The target is a hydrogenase maturation protease from Cytophagales, or possibly a single domain of it.

Target sequence: MNTLKTNKTLMIGIGNYGRSDDALGWKFIDTFVSHDDLFDFEYRYQLQIEDADLISQYDHVIFVDASREQYRNGFSFHVCEPSPSSSFTTHELKPEMVLWLTWDLFGKKPKAHTMAISGKQWKLQHGLSRKAQENFNKAVTYFIAYINKLEHVPVS

Starting binder, a minibinder of 85 residues: MFTLEELEELIDRLAFEIRKLQKRLPRIKRLLRKLRNGPDTDSFDKDELIQRLRKAYALKQALLERYIEYREELEDLIRERRRQQ

Here is the predicted structure of the unmutated complex.
């Protein structure tokens, strides 16, 4: 059983500190854990089917993960739509599939976003590549502005 | 380069995830047996539920295998680190 739910929004960092730029998702969560008045936080190596149950308890979920795609500004913060056609294989569960399961199993459709941060190195190594660190800093700057907008908007 | 402390922390976090998977996999297998041996019901599609549980089992089993392999990689690094000292 996860910790007691205290906020309407959940942030899930997907990653691995021991795999170079795959640490991006977890390090992003580390950076924002002090905002526990706005977000609940979870760390995952990979999403699992049980995360659909957890996600069903929230109004909004933000997935944070490293991406092999090289985004123009080093990251993308975008709406995540449920999709049963995304990979449901033995390799991994994608956020879109977990959102679909949240609807299928629990009848819930939380809003969702993905913060995808471009990475380049995935080897068994501690620390981010220089490029991933640059991308991370840009994503953090963007998300601080995002938080400020949330604080100045009436509670929905 | 990892320090020995960093490697131990990675192994401890990974061991926790491995234990969770090892605990959950038998529960899924037991549920599959109950569904196969039990009566059909009109309240849900039993065959579709069985198919979903088989996929969940396969995903978790593959994940467990990947985590065990990752633990071996970390243990190899610990052994290598100790030979260099």
């Amino acid at each position: 059983m996860n910790t007691l739910k205290t906020n309407k929004t959940l942030m899930i960092g997907i990653g691995n500190y021991g795999r170079s730029d795959d640490a991006l998702g977890w390090k992003f969560i580390d950076t924002f854990v002090s905002h526990d008045d706005l977000f609940d936080f979870e760390y995952r190596y990979q999403l699992q089917i049980e995360d659909a149950d957890l996600i069903s308890q929230y109004d909004h979920v933000i997935f944070v993960d490293a991406s092999r795609e090289q985004y123009r500004n080093g990251f993308s913060f975008h709406v995540c739509e449920p999709s049963p056609s995304s990979s449901f294989t033995t390799h991994e569960l994608k956020p879109e599939m977990v959102l679909w399961l949240t609807w299928d199993l629990f009848g819930k459709k939380p809003k969702a976003h993905t913060m995808a941060i471009s990475g380049k190195q995935w080897k068994l190594q501690h620390g981010l590549s220089r490029k991933a660190q640059e991308n991370f800093n840009k994503a953090v700057t963007y998300f601080i502005a995002y938080i400020n907008k949330l604080e100045h908007v009436p509670v929905s | 380069m990892f320090t020995l402390e960093e490697l131990e922390e990675l192994i401890d976090r990974l061991a926790f995830e491995i234990r969770k998977l090892q605990k959950r996999l038998p529960r899924i297998k037991r549920l599959l047996r109950k569904l196969r041996n039990g009566p059909d019901t009109d309240s849900f599609d039993k065959d579709e539920l069985i198919q979903r549980l088989r996929k969940a089992y396969a995903l978790k089993q593959a994940l467990l295998e990947r985590y065990i392999e990752y633990r071996e990689e970390l243990e190899d690094l610990i052994r290598e680190r100790r030979r260099q000292q």

Every verdict on binding below comes from a computed estimate of how well the two proteins fit together, and the structures are modelled too; nothing here was measured.

The first candidate carried one change, A62->N, in the binder's second helix. In the starting design, A62 rested its small methyl group against the target's T90, a loop residue, and offered nothing that could hydrogen-bond through its side chain. The change was predicted to improve binding, so N62 entered the working design. N62 still lay against the target's T90, and it also reached the neighboring H91 with a contact and a hydrogen bond. The likely reason is polarity: an amide can hydrogen-bond to a polar loop where a methyl group cannot.

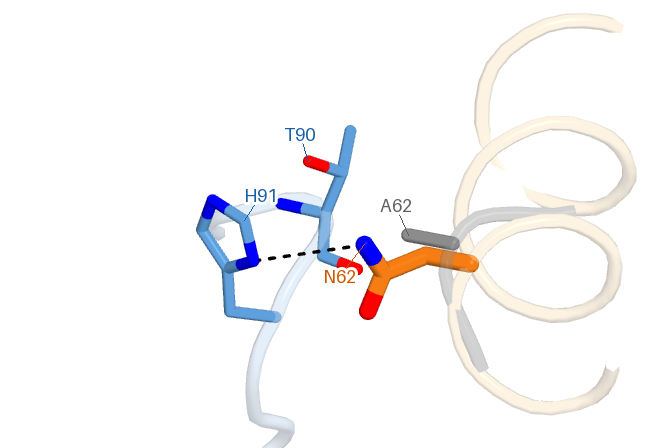
The A62->N change, with the old side chain in gray, the new one in orange and the target's T90 and H91 in blue. In every panel, a dashed line is a polar contact in that particular model; the description keeps to bonds found in a majority of the models.

The next candidate combined two changes in the second helix, R52->K and K60->N. R52 formed a salt bridge with the target's D104, which sits in a helix. K60 made a salt bridge with the target's E50 and a hydrogen bond to its Q48. Together the changes were predicted to leave binding about where it was, and the working design kept R52 and K60. K52 preserved the salt bridge with the target's D104, as expected when one positive side chain replaces another. N60 had only a faint contact with the target's E50, while N62 lost its contact with T90. On the other side of the ledger, the binder's R24 gained a hydrogen bond to the target's Q48. That gain, along with R24's own salt bridge to E50, may have made up for what K60 had supplied.

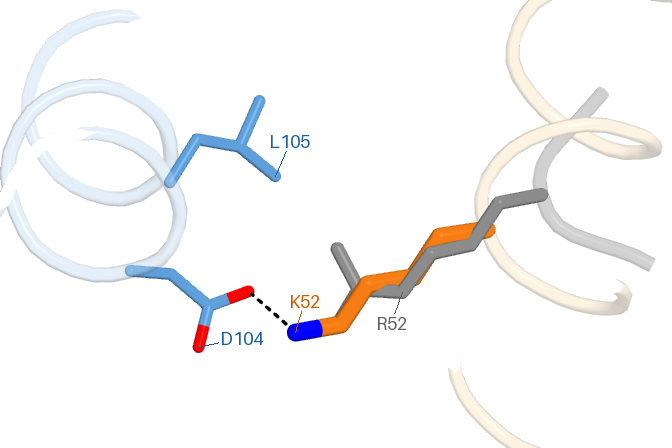
The R52->K change beside the target's D104 and L105.

Another pair followed: E6->D in the first helix and Y70->F in the second. E6 touched the target's H126 and hydrogen-bonded to it. Y70 hydrogen-bonded to the target's N16 and lay against N16, R19 and L124. This candidate was predicted to impair binding severely, and it was dropped. The model could not settle on a reliable placement for the complex, so there are no new contacts to read. Aspartate is shorter than glutamate, and phenylalanine lacks tyrosine's hydroxyl, so either change could have cost a hydrogen bond. The pair does not show which mattered more.

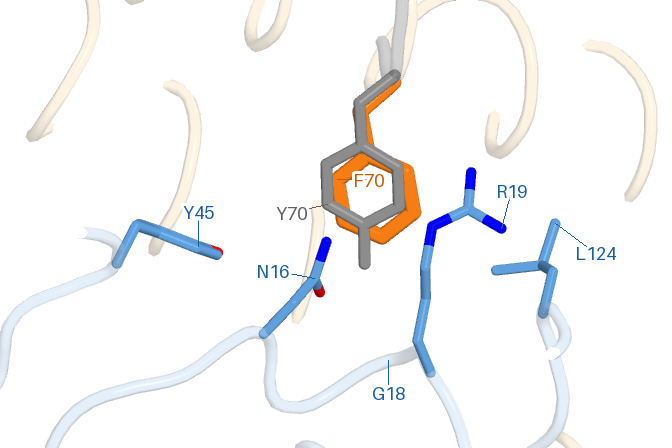
The Y70->F change, with the target's N16, G18, R19, Y45 and L124.

The next two changes both fell in the first helix: E6->Q and R24->H. E6 was again the residue in contact with, and hydrogen-bonded to, the target's H126. R24 lay along the target's E50 and formed a salt bridge with it. The combination was predicted to improve binding, and both changes were carried forward. Q6 kept both the contact and the hydrogen bond to the target's H126, so a neutral amide could evidently do that job. H24 was left with only a slight contact to E50, and Y70 lost its contact with L124. The listed contacts therefore do not explain the gain, and the two changes cannot be credited separately.

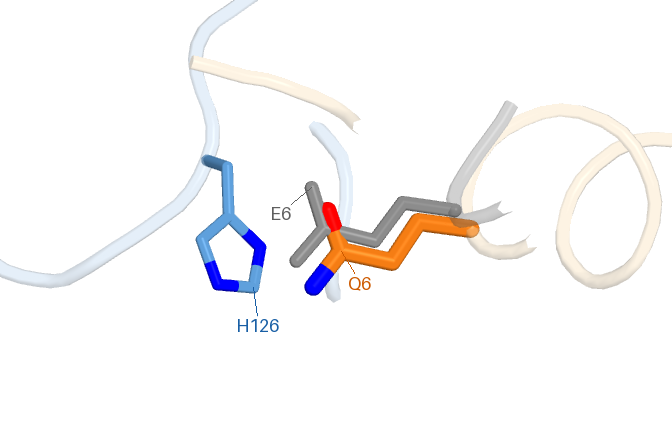
The E6->Q change at the target's H126.

Then came F2->M, in the loop that leads into the first helix, together with K55->R in the second helix. F2 was a broad aromatic anchor, touching the target's G18, L124, Q125 and H126. K55 lay against the target's F88. This candidate was predicted to impair binding by a wide margin, and the working design stayed as it was. No dependable pose came out of the modelling. Methionine is greasy but has no flat ring, which may matter at a site that F2 covered so widely. With K55->R alongside, that remains a suspicion.

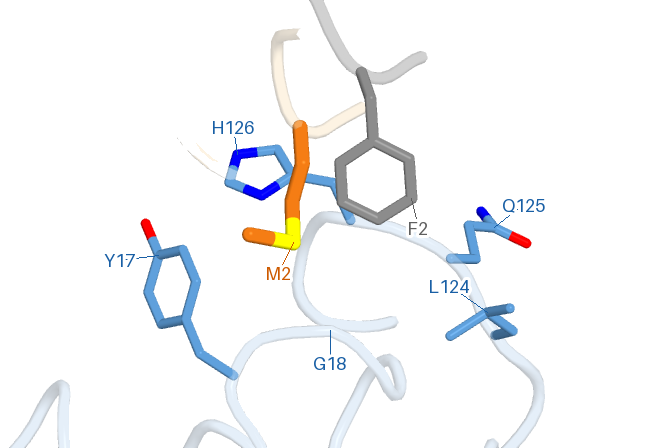
The F2->M change, with the target's Y17, G18, L124, Q125 and H126.

R52->K now returned, this time paired with R66->D, also in the second helix. R52 still held its salt bridge with the target's D104, and R66 hydrogen-bonded to the backbone of the target's H91. The pair was predicted to improve binding, and K52 and D66 joined the working design. K52 kept the salt bridge and also rested against the target's L101, as the greasy part of a lysine chain can. D66 had no lasting contact with the target. Elsewhere, A56 came to touch the target's I49, N62 gained a hydrogen bond to the backbone of T90, and the binder's E48 came near D104, a meeting of like charges. Since R52->K had made no clear difference when paired with K60->N, the gain may depend on R66->D or on the combination; the contacts do not decide it.

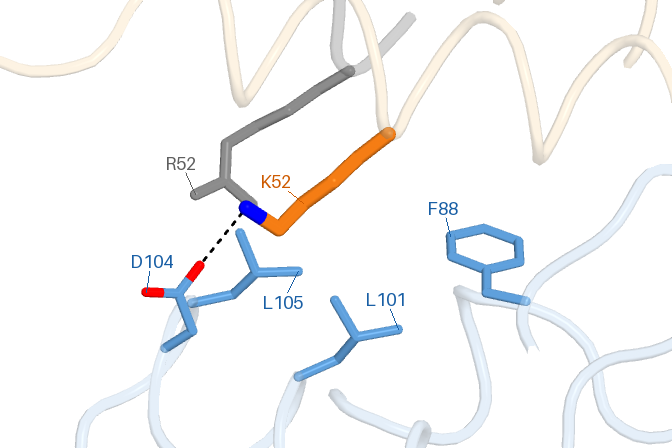
The R52->K change, with the target's F88, L101, D104 and L105.

In the first helix, the next candidate made two neighboring changes, R13->I and L14->F. R13 lay against the target's W26 and Y45, and L14 also touched Y45. Binding was predicted to be strongly impaired, so R13 and L14 stayed. Once more the model gave no trustworthy arrangement of the two proteins. One plausible reason is size and shape: isoleucine is shorter than arginine and has no charge, while phenylalanine is bulkier than leucine, and both changes fell beside large aromatic residues. The two effects were not separated.

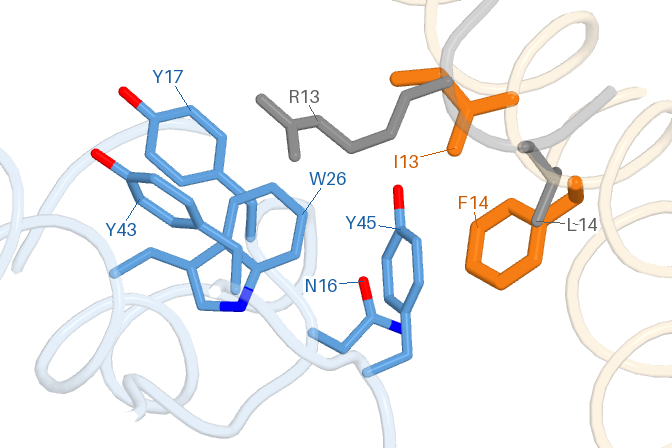
The R13->I and L14->F changes, with the target's N16, Y17, W26, Y43 and Y45.

The candidate after that joined L21->M in the first helix to E73->A in the second. L21 made only a marginal contact with the target's Q48, whereas E73 formed a salt bridge with the target's R19. The prediction was a large impairment of binding, and neither change was kept. M21 sat much as L21 had. A73 could not carry the charge that had paired with the target's R19 and made only a slight contact with L124, and Y70 also lost its contact with R19. The lost charge pairing is an obvious suspect, but this pair alone cannot prove it.

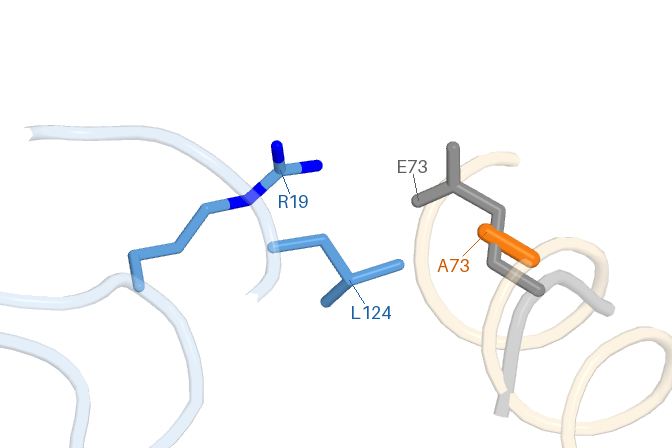
The E73->A change beside the target's R19 and L124.

Position 73 was changed again, now as E73->I, together with K55->Q. E73 held the same salt bridge with the target's R19, and K55 lay on the target's F88. This time binding was predicted to be essentially unchanged, and the working design kept K55 and E73. Q55 stayed on F88 and added a hydrogen bond to its backbone. I73 lost the salt bridge and made only a faint contact with L124. R13 exchanged its contact with Y45 for one with Y17, E17 gained a hydrogen bond to Q48, Y70 lost R19, and L77 lost L124. The new hydrogen bonds may have offset the losses. Either way, losing the salt bridge at 73 was not enough, by itself, to guarantee a large penalty.

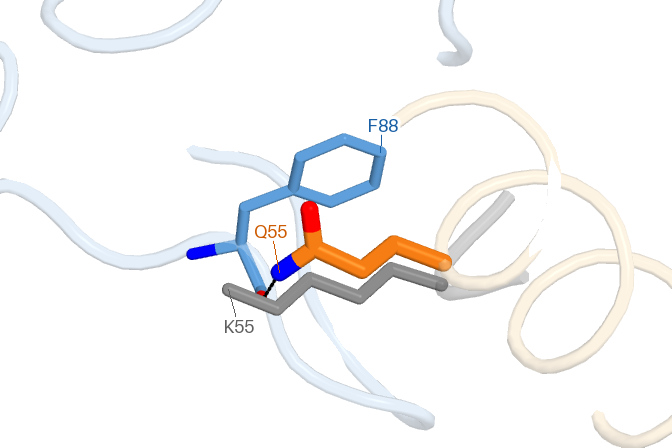
The K55->Q change at the target's F88.

A single change came next: L59->K, in the middle of the second helix. L59 was an oily side chain resting against the target's T90 and H91. The change was predicted to impair binding greatly, and L59 remained. K59 did make a hydrogen bond to the backbone of the target's H91, but contacts around it disappeared: K55 with F88, A58 with T90, and N62's hydrogen bond to the T90 backbone. Putting a long, charged chain where a compact, oily one had sat probably disturbed the surrounding fit more than one hydrogen bond could repay.

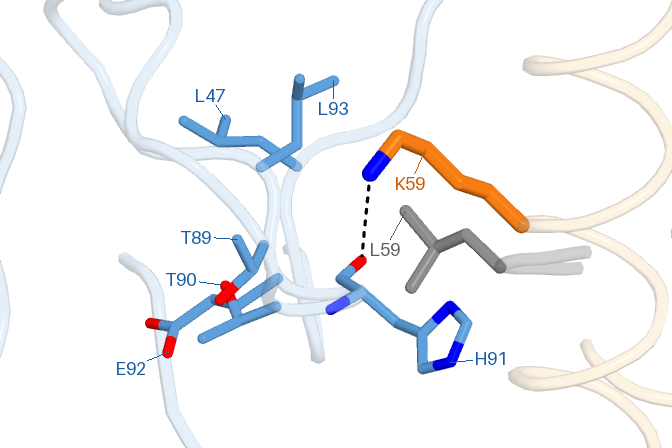
The L59->K change, with the target's L47, T89, T90, H91, E92 and L93.

Two large aromatic residues were then introduced in the second helix, through K52->Y and L74->W. K52 formed the salt bridge with the target's D104 and touched L101, while L74 only grazed L124. The candidate was predicted to impair binding heavily, and it was set aside. Its pose could not be modelled with confidence. Tyrosine has no positive charge to offer the target's D104, and tryptophan is far larger than leucine, so either change could be to blame.

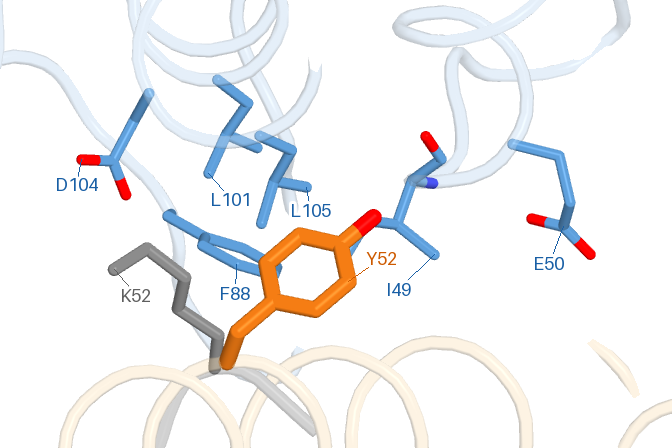
The K52->Y change, with the variant laid onto the earlier design's pose, near the target's I49, E50, F88, L101, D104 and L105.

The following candidate tested position 74 by itself, with L74->Y. As before, L74 made only a slight contact with the target's L124. The change alone was predicted to impair binding badly, so L74 stayed. Here too, the modelled complex had no reliable pose. Since tyrosine is much bulkier than leucine, the likeliest reason is a lack of room. The result also makes L74->W a credible contributor to the previous outcome, though it does not clear K52->Y.

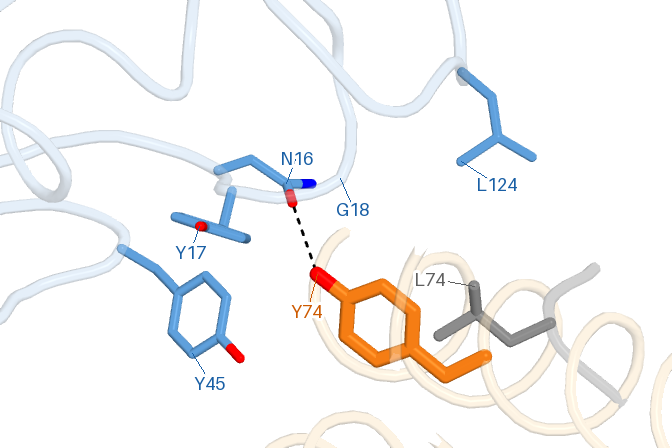
The L74->Y change, with the target's N16, Y17, G18, Y45 and L124.

Next, I28->Y was made near the end of the first helix. I28 had no lasting contact with the target, so this position was contributing little directly. The change was predicted to improve binding, and Y28 became part of the working design. It lay against the target's I49 and E50 and hydrogen-bonded to E50. In addition, E17 gained a hydrogen bond to Q48, and the binder's E48 no longer sat close to the like-charged D104. Tyrosine probably suited the spot because it combines a ring that can cover a greasy neighbor with a hydroxyl that can bond to an acidic one.

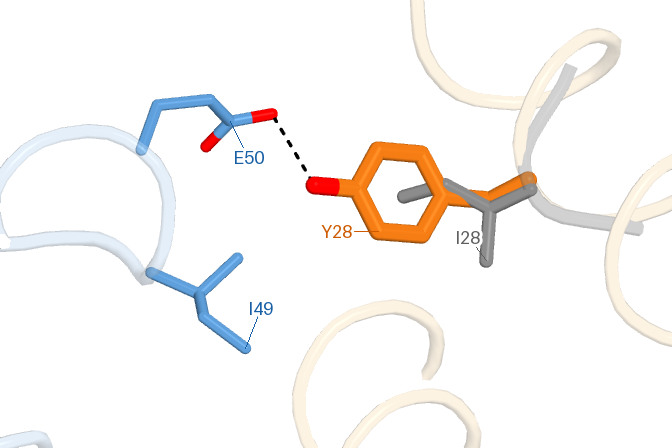
The I28->Y change beside the target's I49 and E50.

Late in the second helix, L77->A was tried alone. L77 rested against the target's L124. Binding was predicted to be about the same, and the working design kept L77. A77 retained only a trace of the contact with L124, as its smaller side chain would suggest. That contact was probably worth little to the interface as a whole.

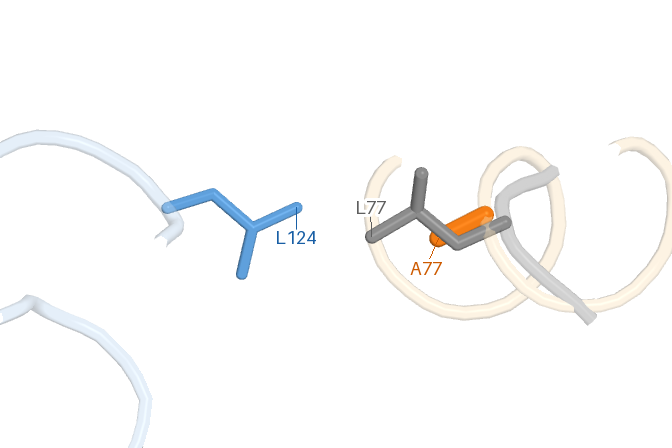
The L77->A change at the target's L124.

The next candidate put L59->K and L77->A together. L59 touched the target's T90 and H91, and L77 touched L124. The pair was predicted to impair binding severely and was not adopted. K59 now lay against F88 and T90, and A77 again had only a weak contact with L124. Farther away, Q6 lost both its contact and its hydrogen bond to H126, and E17 lost its hydrogen bond to Q48. Because L77->A had made little difference alone and L59->K had been harmful alone, the lysine is the more likely cause.

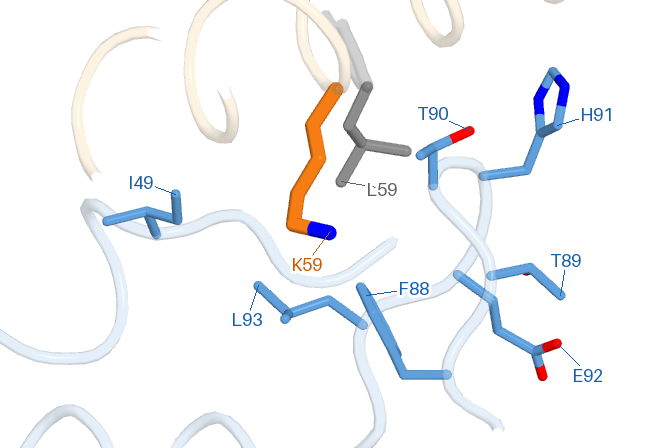
The L59->K change, with the target's I49, F88, T89, T90, H91, E92 and L93.

The best design overall was therefore the one completed by I28->Y. It carries six changes from the start, E6->Q, R24->H, I28->Y, R52->K, A62->N and R66->D, and its predicted binding is far better than that of the starting design.

Final binder sequence: MFTLEQLEELIDRLAFEIRKLQKHLPRYKRLLRKLRNGPDTDSFDKDELIQKLRKAYALKQNLLEDYIEYREELEDLIRERRRQQ

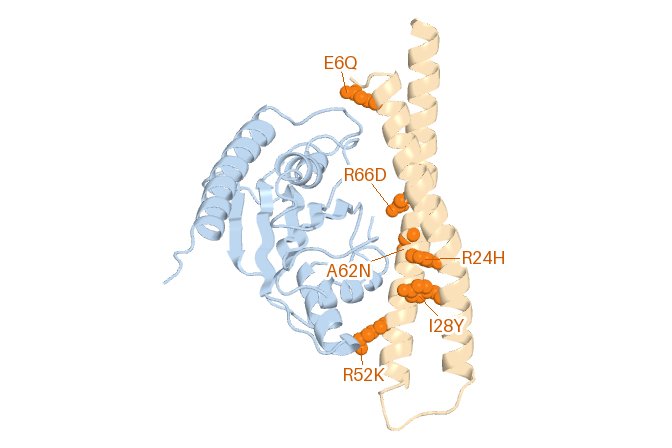
The whole final complex, with the target in pale blue, the binder in pale orange and the side chains that differ from the start as orange spheres.

What the predictions favor is a binder whose two helices match a mixed surface, greasy in places and polar or charged in others. The clearest lessons come from changes made alone. Position 59 favors leucine against the target's T90 and H91; lysine was harmful there both times. Position 74 favors leucine over tyrosine, and tryptophan also did badly in a pair, so large aromatic residues are best avoided there. Position 62 favors asparagine, which can hydrogen-bond to the loop at T90 and H91, and position 28 favors tyrosine, which can serve both I49 and E50. Position 77 is more forgiving, since alanine did about as well as leucine.

Other lessons are less certain because changes came together. At position 52, a positive side chain suits the target's D104: lysine kept the salt bridge in both pairs, while tyrosine appeared only in a poor one. Glutamine at position 6 can hold H126, whereas aspartate failed alongside Y70->F. Glutamate at 73 pairs with R19, yet isoleucine was tolerated in one pair and alanine was not in another, so the salt bridge is useful but not proven essential. F2, R13, L14 and Y70 touch much of the target's aromatic and loop surface, and every candidate that altered them did poorly, though always with a second change present. Keeping them is the cautious choice. Finally, the gains that came with R24->H and R66->D, both of which gave up direct contacts, are a reminder that adding contacts is not the only route to a better prediction.